Scientist: The target, the N-terminal domain-containing thiol:disulfide interchange protein DsbD from Myxococcaceae, offers an exposed strand with greasy and charged side chains close together. How does a binder cover such a surface without stranding polar groups away from water?

The target sequence is MDPASLYEVTTEGTSTQVKAGEKGTFVLAIKSKAGAHVSDEAPLKLELKGSQLTPAKEKLVLADSVARKAEGQAFADPRFEVPFTAAAAGKGSLDAKLVFFICTEKLCARQQKTFSLPVEVL

The starting 66-residue minibinder is DENYSIVFDKDGIFTISAFGKEFTSKADFKKMAAEIDEMEFDFGPSSDPKEFEEFLKKIKEKLANQ

This is the structural model for those sequences.
Amino acid sequence: MDPASLYEVTTEGTSTQVKAGEKGTFVLAIKSKAGAHVSDEAPLKLELKGSQLTPAKEKLVLADSVARKAEGQAFADPRFEVPFTAAAAGKGSLDAKLVFFICTEKLCARQQKTFSLPVEVL
Amino acid sequence: DENYSIVFDKDGIFTISAFGKEFTSKADFKKMAAEIDEMEFDFGPSSDPKEFEEFLKKIKEKLANQ
């Protein structure tokens, strides 16, 4: 069974255009499928680098997730919302590396995902 | 991603698979996951078999010292 089939990672909501001198937001969410969850016992690391862009935080852990457990839920799908700024007009990018463990009742599997997102600075 | 995997089952057995090789041992999930994280081995497309063998050697050393 392929553990990557147990979840999806999205960057929906990430700014694709920002004005110089203004803030954008990098968004990353892990959406686990039924019967799976992101481990809160094993490390989660999100590394975020900007080219021509400056993220407010470059190394994030699970505690940085803005997601909260719903009442009666043992786990929450992690969500990160990271502000970034751009000083000058031009082409920028955000590069992210995500490491976490996805778990079921039977197993936990380490996952690694990378993303490269263009951002136009006006 | 390549066919790399690190999987822990509910019986405390973990399996590392890469480059057509498999290593299996017993370990505490939370402790071993943290130790693997500290090694910062990159399981991406640029990994090579020699780096993987060095990673396995470090894992075996940590298990032997437990």

Colleague: Every structure and binding effect here comes from computation, not measurement. Binder I6, F8 and K10 form backbone hydrogen bonds with target R110, C108 and K106. From the binder's first helix, F29 and A33 cover target A42 and F101.

Scientist: Each step starts from the parent sequence, the best binder so far. Does D to V at position 9 damage binding?

Colleague: It does; predicted binding suffers. Either residue in this first-strand position only grazes target K106 and L107, so the contacts don't explain the loss.

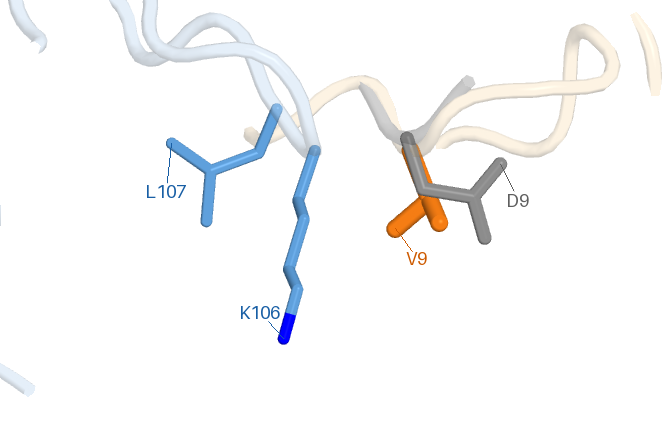
D to V at position 9, with the old side chain gray, the new orange, and target K106 and L107 blue. In every panel, a dashed line is a polar contact in that particular model; some don't hold up in repeat predictions, and the text doesn't count them.

Scientist: How does D to R at position 37 affect recognition?

Colleague: Predicted recognition suffers greatly. The helix aspartate rests against target P43 and forms a salt bridge with K45. Arginine yields no reliable pose, plausibly because attraction becomes repulsion.

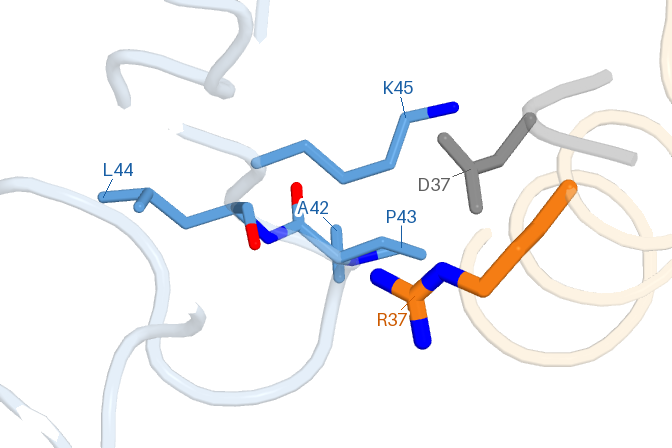
D to R at position 37, overlaid on the parent pose beside target P43 and K45.

Scientist: Does E to P at position 40 make a better binder?

Colleague: Yes, predicted better, and it is carried forward. The loop glutamate only brushes target K45. Proline has no lasting contact, though binder K10 gains packing against target K106. Proline restricts the backbone, which may steady the loop.

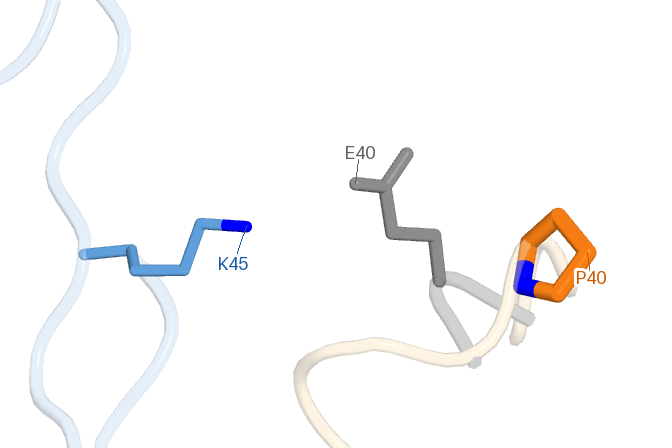
E to P at position 40, with target K45.

Scientist: Assess whether F to Y at position 43 damages binding.

Colleague: It does in the prediction. This loop phenylalanine lies against target R110, whereas tyrosine keeps no consistent contact. Its added hydroxyl may be awkward to accommodate.

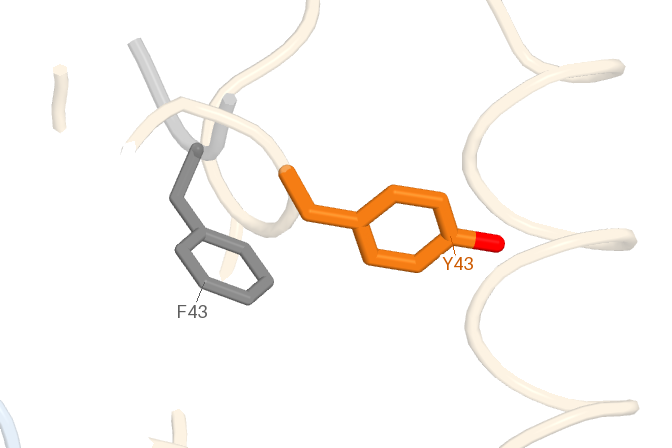
F to Y at position 43, with the parent overlaid on the new pose.

Scientist: What does G to D at position 44 do to recognition?

Colleague: Modelled recognition falls sharply. The loop glycine skims target Q112, and with aspartate the binder cannot be placed confidently. The loop may need glycine's small size or backbone freedom.

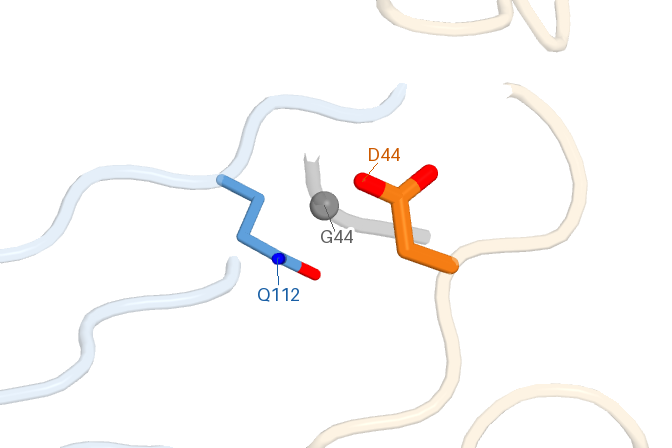
G to D at position 44, overlaid on the parent pose beside target Q112.

Scientist: Is S to G at position 25 an improvement?

Colleague: Yes, it is predicted better and joins the parent sequence. Neither residue, in the third strand, steadily touches the target. Binder K30 gains contact with target E41, so the benefit is presumably indirect.

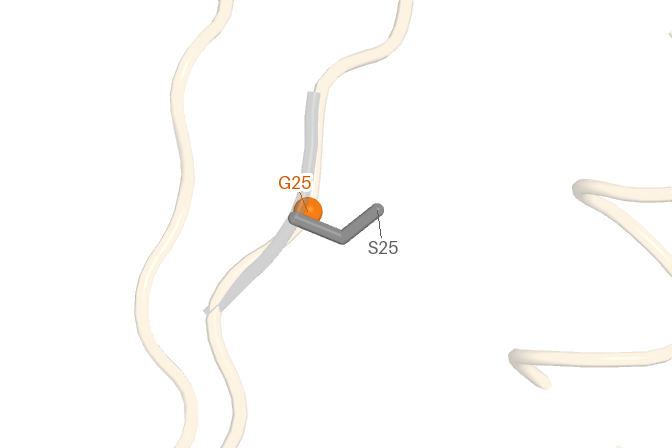
S to G at binder position 25.

Scientist: Does V to A at position 7 harm binding?

Colleague: It does; computed binding weakens. Valine on the first strand touches target L107 and A109, while alanine reaches only A109. Losing that hydrophobic cover probably accounts for it.

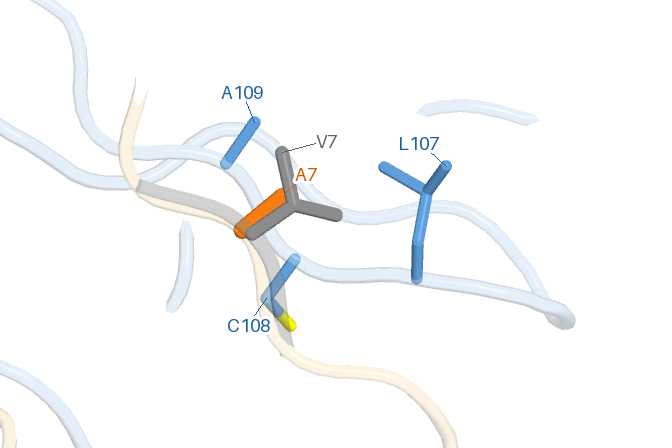
V to A at position 7, with target L107, C108 and A109.

Scientist: Help me understand the effect of E to S at position 2.

Colleague: Predicted recognition improves, and the substitution is kept. Glutamate in this terminal loop makes a salt bridge to target R110, touches Q111 and hydrogen-bonds to the Q112 backbone. Serine merely grazes R110 and Q112, but binder D42 gains backbone hydrogen bonds to target K97 and Q112. Those may outweigh the loss.

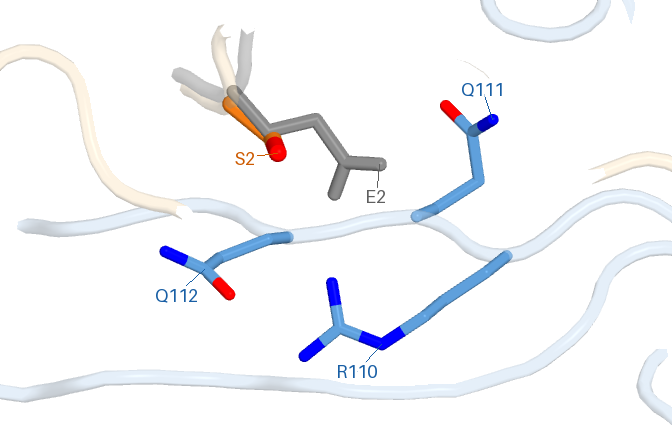
E to S at position 2, with target R110, Q111 and Q112.

Scientist: Does I to Q at position 36 give the better binder?

Colleague: No, predicted far worse. This helix isoleucine scarcely meets target R110, yet glutamine leaves no dependable pose. Isoleucine may support the binder's own hydrophobic packing, which a polar amide would disturb.

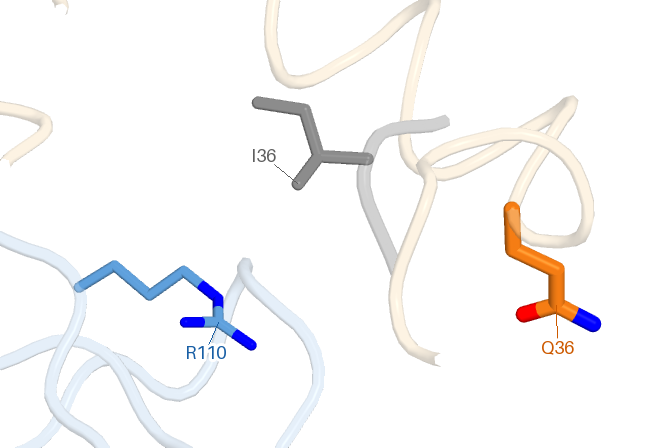
I to Q at position 36, overlaid on the parent pose beside target R110.

Scientist: On the current parent sequence, does F to Y at position 43 damage binding?

Colleague: It does; predicted binding suffers again. Packing against target R110 gives way to a glancing touch on Q112. Binder D42 loses both backbone hydrogen bonds, and binder F29 leaves target S39.

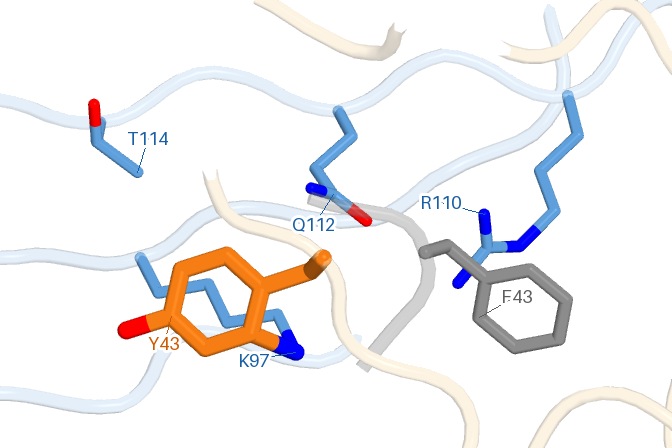
F to Y at position 43, with target K97, R110, Q112 and T114.

Scientist: How does recognition respond to G to L at position 44?

Colleague: It is predicted to suffer badly. Leucine adds only a faint contact with target R110. Binder D1 loses its hold on target K113 and T114, and binder D42 its bond to target Q112. Since both aspartate and leucine fare poorly, the obstacle seems to be room or backbone shape.

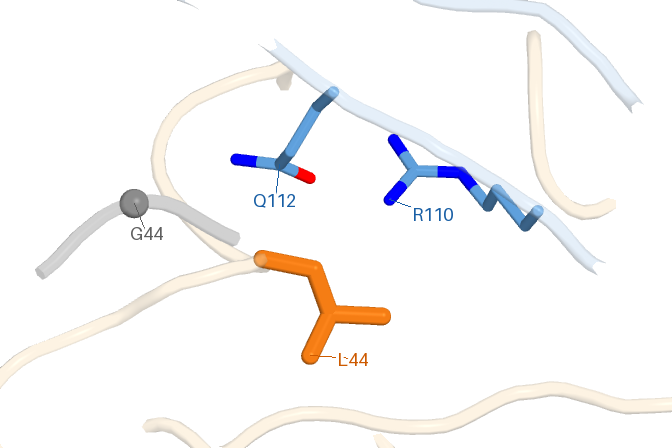
G to L at position 44, with the parent overlaid on the new pose beside target R110 and Q112.

Scientist: Is the variant with D to L at position 1 better?

Colleague: No, predicted worse. The terminal aspartate lies against target K113 and hydrogen-bonds to the T114 backbone. Leucine, whose side chain cannot make that bond, finds no stable contact, and binder D42 loses both backbone bonds. A polar group may help tether this end.

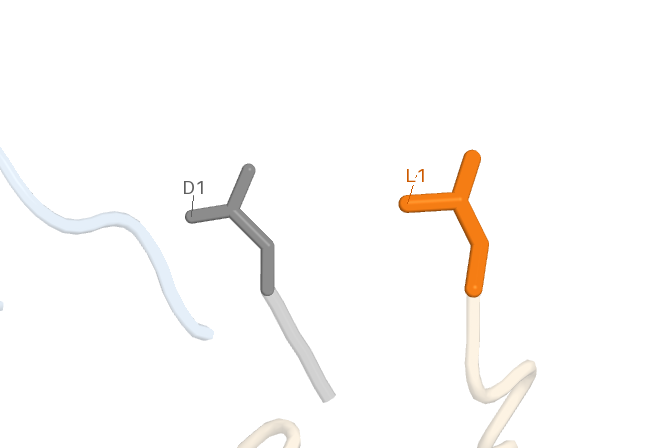
D to L at position 1, with the parent overlaid on the new pose.

Scientist: Assess whether F to Y at position 8 hurts binding.

Colleague: It does, severely, in the model. Both rings on this strand meet target F101, and the backbone bond to target C108 persists. Only binder F29's contact with target S39 disappears, which hardly explains so large a drop. Burying an unpartnered hydroxyl is one possibility.

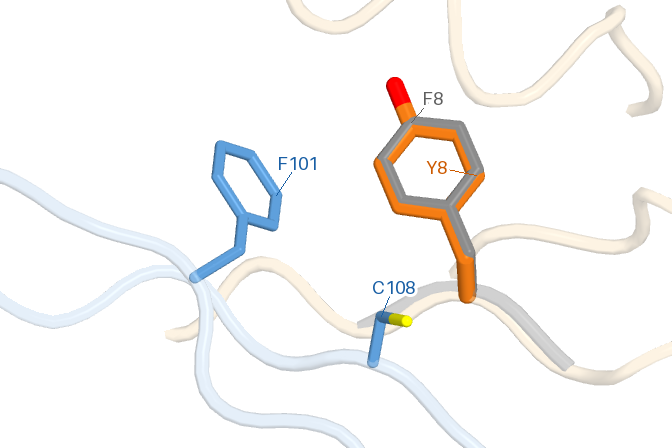
F to Y at position 8, with target F101 and C108.

Scientist: What is the effect of A to P at position 34?

Colleague: Computed recognition suffers. Proline sits against target P43 more fully than alanine, but binder D37 leaves target P43 and K45 for a salt bridge with R110. Lacking a backbone amide hydrogen, proline may distort the helix.

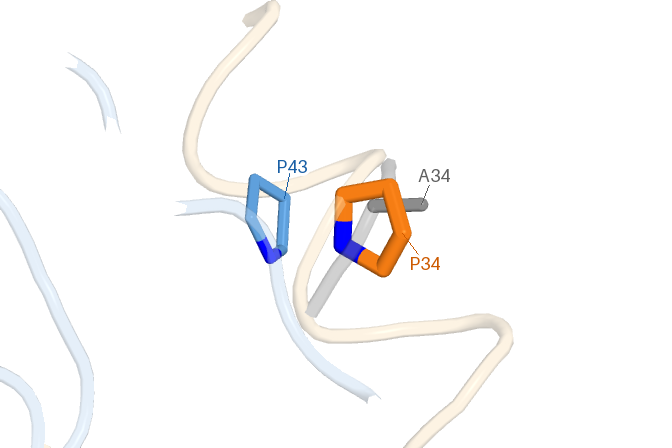
A to P at position 34, with target P43.

Scientist: Does D to F at position 42 improve the binder?

Colleague: No, predicted much worse. The loop aspartate has a salt bridge to target K97 besides its backbone bonds. Phenylalanine instead spreads over target K97, V99, Q112 and T114. Binder F43 gains a backbone bond to target Q112 but leaves R110, and binder D1 loses its contacts. The added packing apparently cannot replace the polar network.

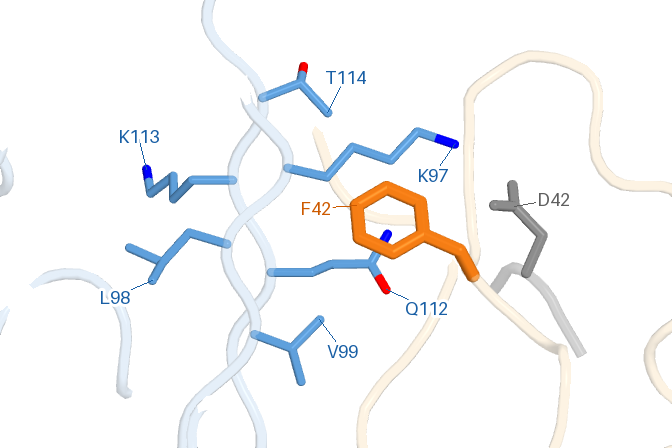
D to F at position 42, with target K97, V99, Q112 and T114.

Scientist: Does A to W at position 33 damage binding?

Colleague: It does; predicted binding drops steeply. The helix alanine nestles against target A42 and F101. Tryptophan gives no trustworthy pose, probably because its rings cannot fit.

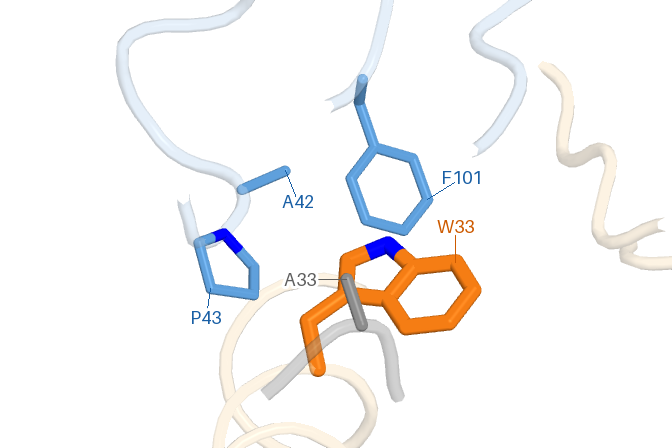
A to W at position 33, overlaid on the parent pose beside target A42, P43 and F101.

Scientist: And how does A to K at position 33 affect recognition?

Colleague: Modelled recognition suffers heavily, again with no reliable pose to replace alanine's close fit. Size is the likely shared cause, and lysine also brings charge to a nonpolar patch.

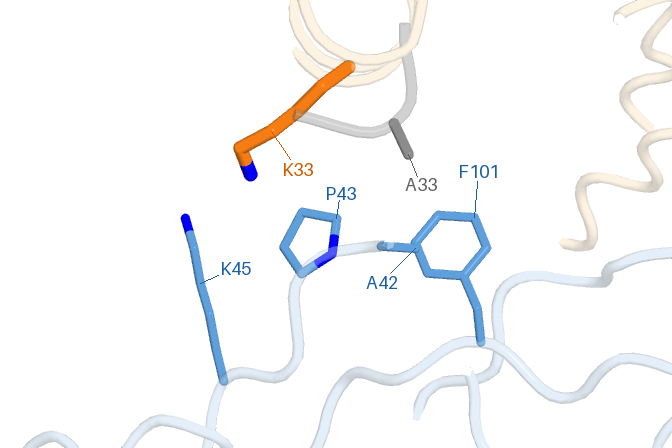
A to K at position 33, overlaid on the parent pose beside target A42, P43, K45 and F101.

Scientist: Does F to W at position 43 make a better binder?

Colleague: No, predicted worse. Tryptophan keeps the contact with target R110, but binder D42 loses its backbone bonds to target K97 and Q112. As with tyrosine, a larger, more polar aromatic may displace the loop.

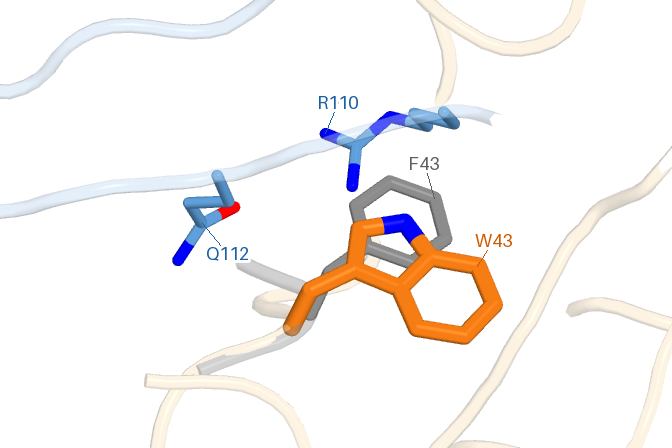
F to W at position 43, with target R110 and Q112.

Scientist: Does D to N at position 1 harm binding?

Colleague: It doesn't; predicted binding is about the same, and the parent sequence stays. Asparagine trades the contacts with target K113 and T114 for backbone hydrogen bonds to Q112, while binder D42 loses its backbone bond to target K97. Taken with leucine, this suggests polarity matters more than charge here.

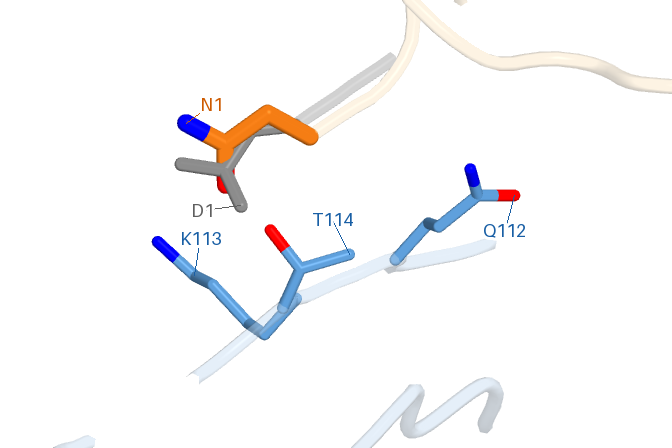
D to N at position 1, with target Q112, K113 and T114.

Scientist: Which design is best overall?

Colleague: It carries E to P at position 40, S to G at position 25 and E to S at position 2. It is predicted to be far better than the start, with a confidently modelled interface.

Its sequence is DSNYSIVFDKDGIFTISAFGKEFTGKADFKKMAAEIDEMPFDFGPSSDPKEFEEFLKKIKEKLANQ

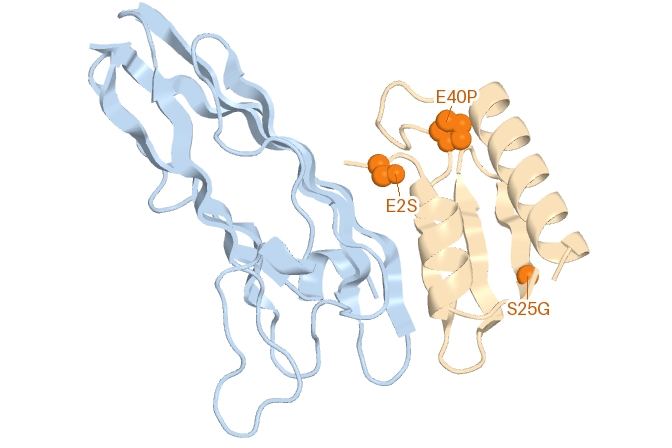
The final complex, with the target pale blue, the binder pale orange and side chains that differ from the start as orange spheres.

Scientist: So what does this target want from a binder?

Colleague: The predictions favor backbone pairing through binder I6, F8 and K10, with V7 covering target L107 and an unhydroxylated F8 against target F101. On the binder's helix, they favor aromatic F29 and tiny A33 over target A42 and F101, hydrophobic I36, and acidic D37 facing target K45. In the binder's loops, they favor D42 bonded to target K97 and Q112, F43 against target R110, glycine at 44 and a polar residue at 1.

They disfavor bulk at binder positions 33 and 44, proline at 34, positive charge at 37, an aromatic replacing the acid at 42, larger rings at 43 and valine at 9. The predicted gains all come from residues that end up with little or no target contact, apparently by helping other residues settle against the site.